A minibinder against ferrous iron transporter A from Pantoea

The surface that this binder covered on ferrous iron transporter A from Pantoea ran from a helix, across a loop, to neighbouring strands. It presented leucine, valine, proline and phenylalanine side chains, interspersed with glycines and bordered by charged residues. The binder, 74 residues long, lay against it with its first and second helices.

Target sequence: MLIKPGSQWRITGFRSDLSELFRRKLLSLGFVPGAVIDIVRFAPLGDPAEVRLSHSSYALRKAELAMLRLEAVDGGEQA

Starting binder sequence: SLSPKQEAESKRGARALKNFILEIRDDPKLSKAEKLEILGLIRKKVKRAPISEEGRQELLSFLDEITKEVKAQN

All structures and all changes in binding were computed, and none was checked by experiment. Each variant made one swap in the template, the best design so far, which was initially the starting binder.

Changing leucine 41 to glutamate, in the binder's second helix, was predicted to be severely damaging. The leucine had lightly touched the target's Arg24 and Leu27, and the variant could not be placed reliably on the target. The cost of a charge beside Leu27 may have outweighed any attraction to Arg24.

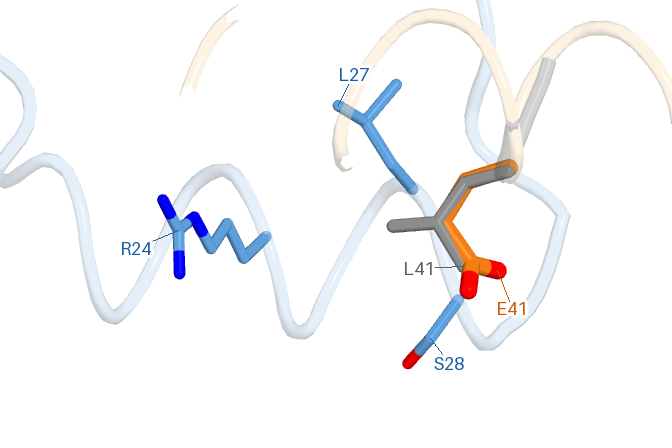
Leucine 41 (gray) to glutamate (orange), laid onto the template's pose, with target Arg24, Leu27 and Ser28 in blue. Each close-up shows one of several predicted models, with close polar atoms joined by dashes; only those that persist from model to model count as bonds in the text.

Glycine 13 to alanine, in the first helix, was also predicted to be very damaging. The glycine had grazed the target's Arg10 and Gly34, and no dependable complex emerged with alanine. This template perhaps had little room for the added methyl group.

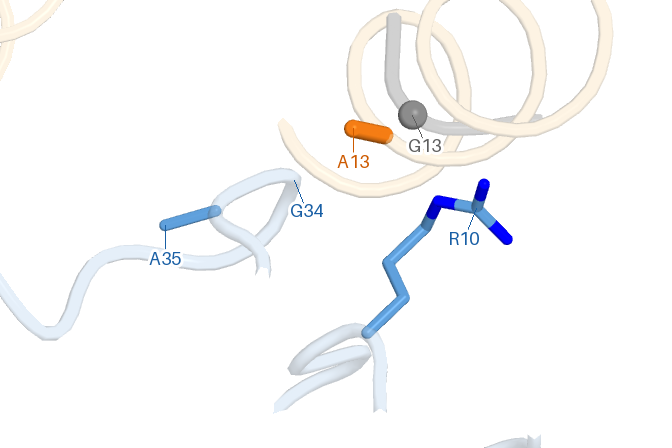
Glycine 13 to alanine, laid onto the template's pose, with target Arg10, Gly34 and Ala35.

For glutamate 9 to glycine, a turn earlier, the predicted effect was strongly damaging. Glu9 had sat near the like-charged Asp74 of the target, so removing it might have helped, yet the binding arrangement became uncertain. Glycine's flexibility may have weakened the helix.

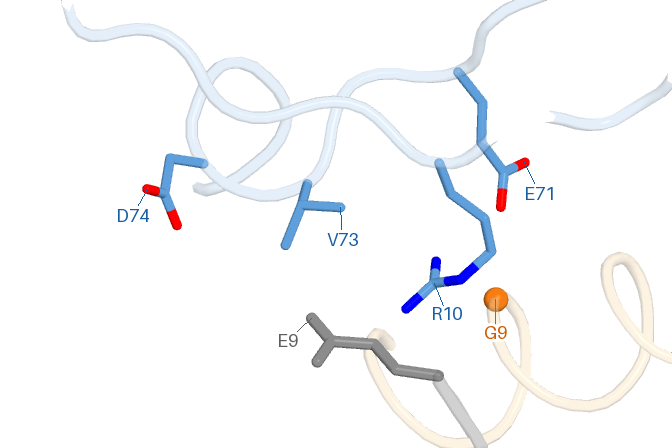
Glutamate 9 to glycine, with target Arg10, Glu71, Val73 and Asp74.

Swapping aspartate 27 to serine, in a binder loop, was predicted to be damaging, though less so than the preceding swaps. The aspartate had only just reached the target's Arg23. A weak charge attraction may have been lost, but the variant's model was too uncertain to confirm this.

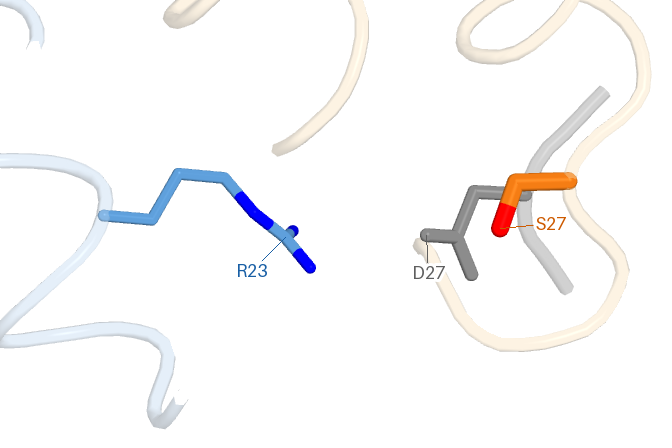
Aspartate 27 to serine, with target Arg23.

Glutamate 9 to arginine was predicted to be highly damaging. Reversing the charge could in principle have turned repulsion from the target's Asp74 into attraction, but no reliable complex resulted. That neighbouring charge alone was evidently a poor guide to the position.

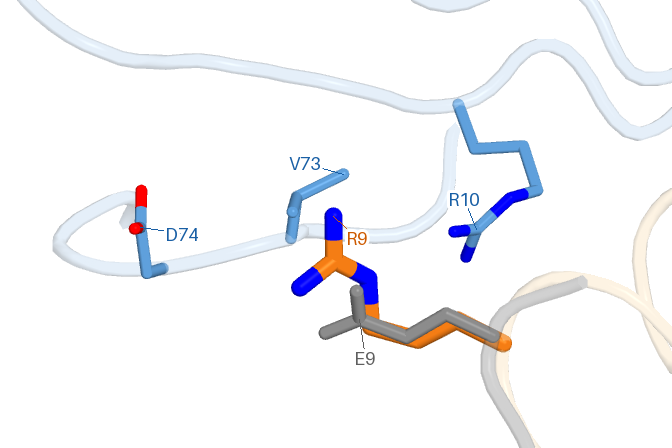
Glutamate 9 to arginine, with target Arg10, Val73 and Asp74.

The swap of glutamate 9 to tyrosine was likewise computed to be very damaging. A neutral ring replaced the acid near the target's Asp74, and the binder's placement was again unresolved. Since tiny, basic and aromatic replacements had all fared badly, glutamate probably contributed something that its starting contacts did not reveal.

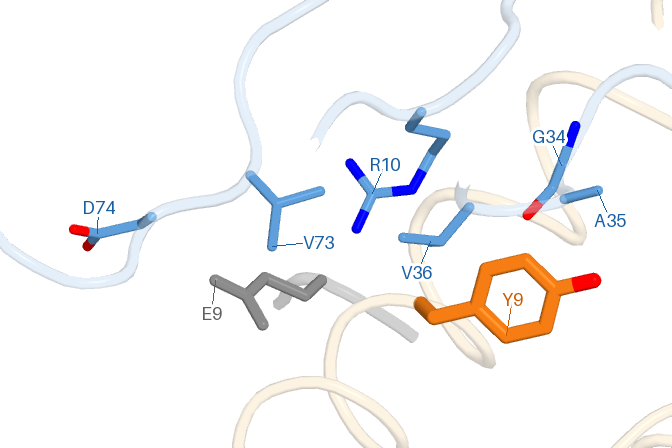
Glutamate 9 to tyrosine, laid onto the template's pose, with target Arg10, Gly34, Val73 and Asp74.

In the first helix, arginine 12 to methionine was predicted to be severely damaging. The arginine had rested against the target's Arg10 despite their shared positive charge. Methionine removed that repulsion and kept a long side chain, yet gave no trustworthy complex, a result the contacts did not explain.

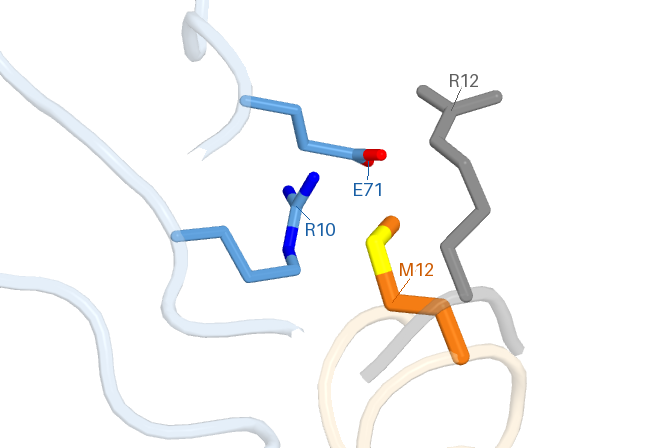
Arginine 12 to methionine, with target Arg10 and Glu71.

The predicted effect of arginine 12 to histidine was strongly damaging too. The shorter, mostly neutral ring might not have reproduced the packing against the target's Arg10, but without a well-defined complex the cause remained open.

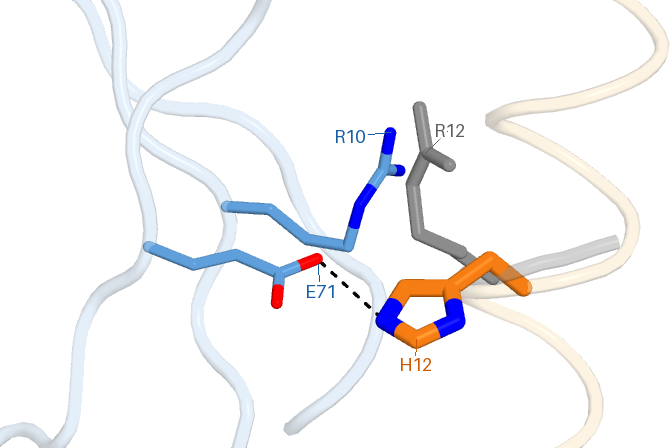
Arginine 12 to histidine, with target Arg10 and Glu71.

Lysine 45 to alanine, in the second helix, was predicted to be highly advantageous. The lysine had hydrogen-bonded to the backbone of the target's Ser28 and lain against Ser28, Gly30 and Val32. Alanine kept only the Val32 contact, but the binder's Leu17 now met Val32 as well, and its Leu41 settled against the target's Leu27. Removing a long, charged side chain apparently let the nonpolar surfaces fit more closely. This variant became the template.

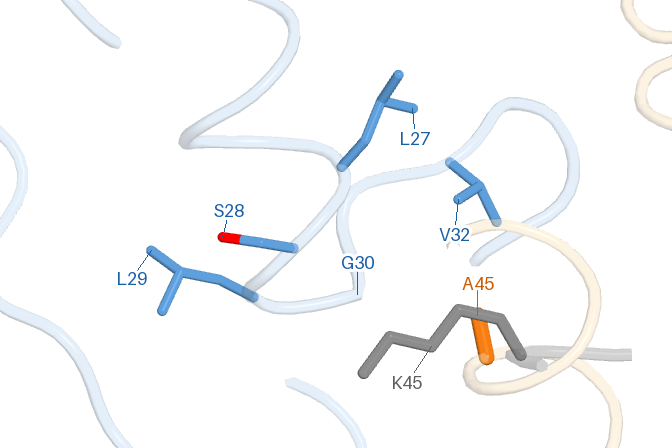
Lysine 45 to alanine, with target Leu27, Ser28, Gly30 and Val32.

On this template, arginine 12 to alanine was predicted to be tolerated, with essentially no change. Alanine removed the positive charge near the target's Arg10 and only brushed that residue. Arginine thus seemed dispensable here, although methionine and histidine had been tested on a different template and were not directly comparable. The template kept Arg12.

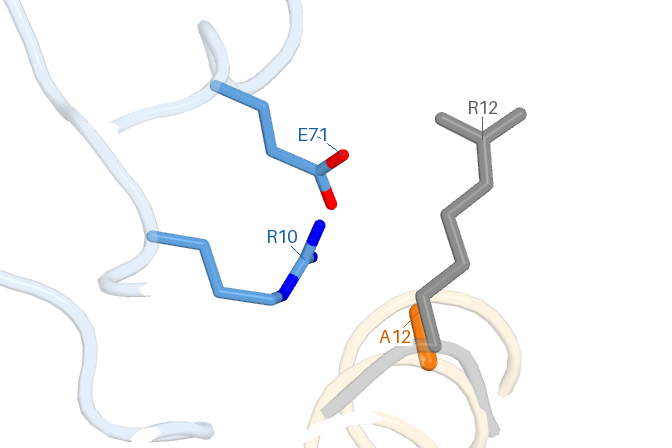
Arginine 12 to alanine, with target Arg10 and Glu71.

Changing leucine 17 to asparagine, in the first helix, was predicted to be very damaging. Leucine had covered the target's Val32 and Pro33, whereas the variant found no convincing position. Those nonpolar side chains probably offered an amide nothing in return for the water it would lose.

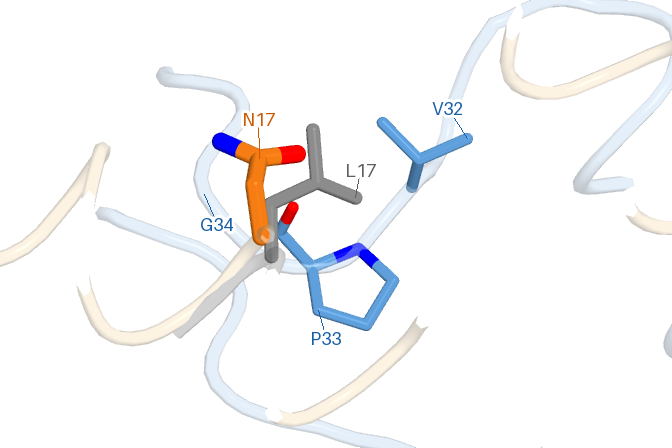
Leucine 17 to asparagine, laid onto the template's pose, with target Val32, Pro33 and Gly34.

Leucine 17 to valine was also severely damaging in the prediction. Valine merely skimmed the target's Val32, Pro33 and Gly34, and a new contact between binder Glu9 and target Val73 did not compensate. Together with the asparagine result, this suggested a need for both leucine's reach and its nonpolar character.

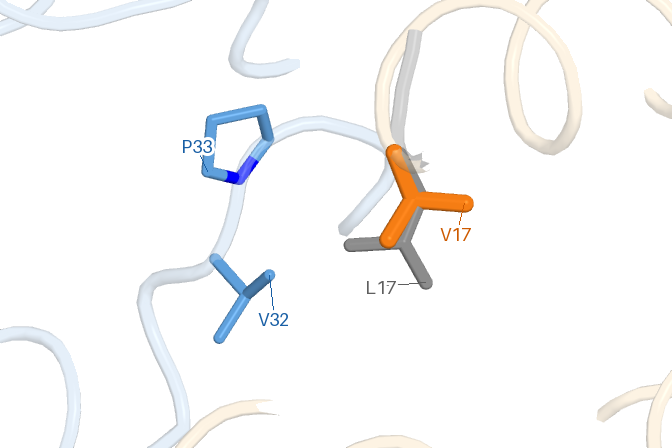
Leucine 17 to valine, with target Val32 and Pro33.

For leucine 41 to alanine, the computed effect was highly damaging. In this template the leucine had pressed against the target's Leu27 and Ser28, and without it the complex was poorly defined. As glutamate had also fared badly, the position appeared to need a sizeable hydrophobic side chain.

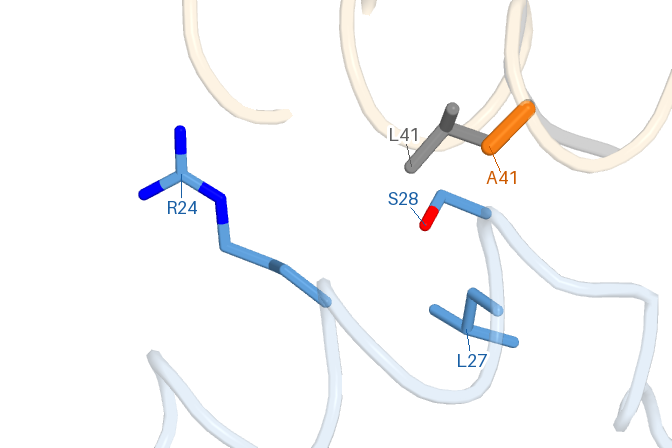
Leucine 41 to alanine, with target Arg24, Leu27 and Ser28.

Isoleucine 42 to methionine, in the second helix, was predicted to be strongly damaging. Both residues made only glancing contact with the target's Val32, and binder Glu9 gained a contact with target Val73. The interface offered no clear explanation, although the branched isoleucine may have supported the binder's own packing.

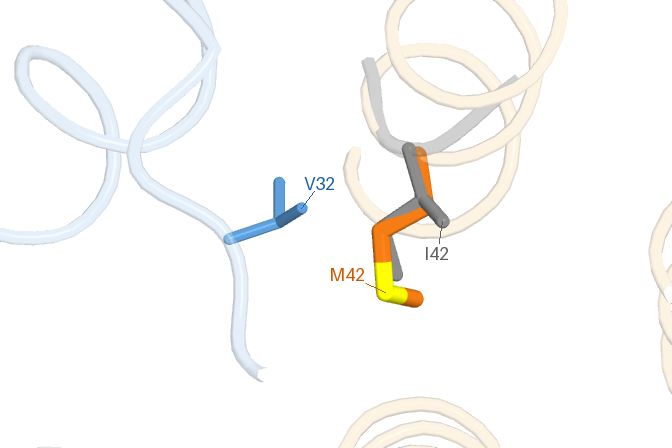
Isoleucine 42 to methionine, with target Val32.

Alanine 16 to isoleucine, in the first helix, was predicted to be advantageous. Alanine had rested on the target's Pro33 alone, while isoleucine also reached Arg10, Thr12 and Gly34, plausibly filling spare space between loop and strand. Elsewhere, binder Arg12 formed a salt bridge with target Glu71 and binder Pro50 met target Ser54, although binder Phe20 lost its packing against target Leu27. The swap joined Ala45 in the template.

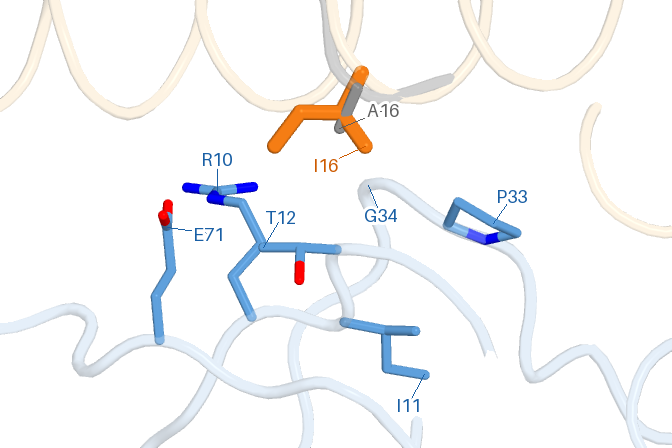
Alanine 16 to isoleucine, with target Arg10, Thr12, Pro33, Gly34 and Glu71.

Glycine 13 to alanine, repeated on this template, was predicted to be tolerated, with no appreciable change. Alanine lay against the target's Gly34, which glycine had only grazed, but binder Glu9 lost a backbone hydrogen bond to target Arg10, and binder Pro50 lost its packing on target Ser54. These changes may have cancelled out. The contrast with the earlier result suggested that the swap's cost depended on the surrounding interface. Gly13 was retained.

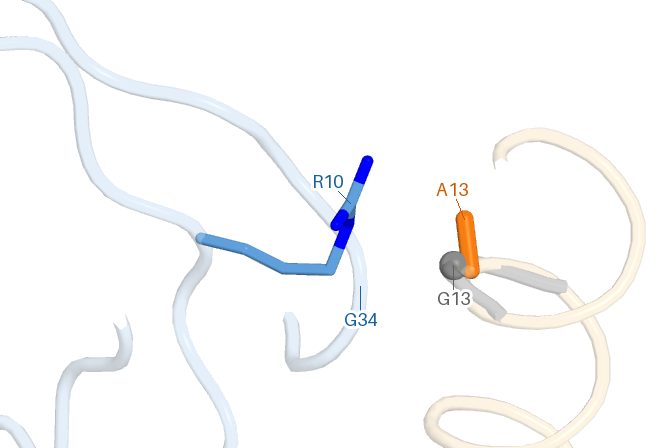
Glycine 13 to alanine, with target Arg10 and Gly34.

The best design combined lysine 45 to alanine with alanine 16 to isoleucine. It was predicted to be far better than the starting binder, and its interface was modelled with confidence.

Final binder sequence: SLSPKQEAESKRGARILKNFILEIRDDPKLSKAEKLEILGLIRKAVKRAPISEEGRQELLSFLDEITKEVKAQN

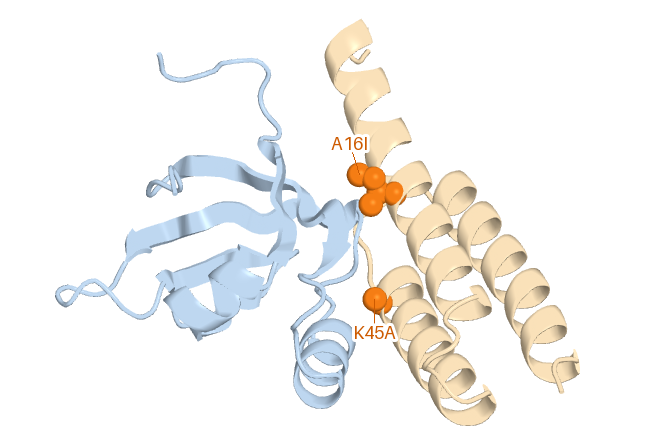
The final complex, with the target pale blue, the binder pale orange and the changed side chains, Ile16 and Ala45, as orange spheres.

For this target, the predictions favored a closely fitted nonpolar centre. On the binder's first helix, that meant a branched isoleucine at 16 spanning the target's Pro33 and the adjacent strand, a leucine at 17 over Val32 and Pro33, and the untested Phe20 against the target's Phe14 and Pro33. On the second, it meant a leucine at 41 against the target's Leu27 and Ser28, isoleucine at 42, and a small alanine at 45 over the target's Val32. Around this centre, binder Glu9, Arg12 and Glu37 formed modelled salt bridges with target Arg10, Glu71 and Arg24, respectively, and binder Arg48 hydrogen-bonded to the backbone of target Ser28. The predictions disfavored polar or shortened side chains at 17 and 41, methionine at 42, a long lysine at 45, serine in place of Asp27, and replacing Glu9 or Arg12 merely because a like charge lay nearby.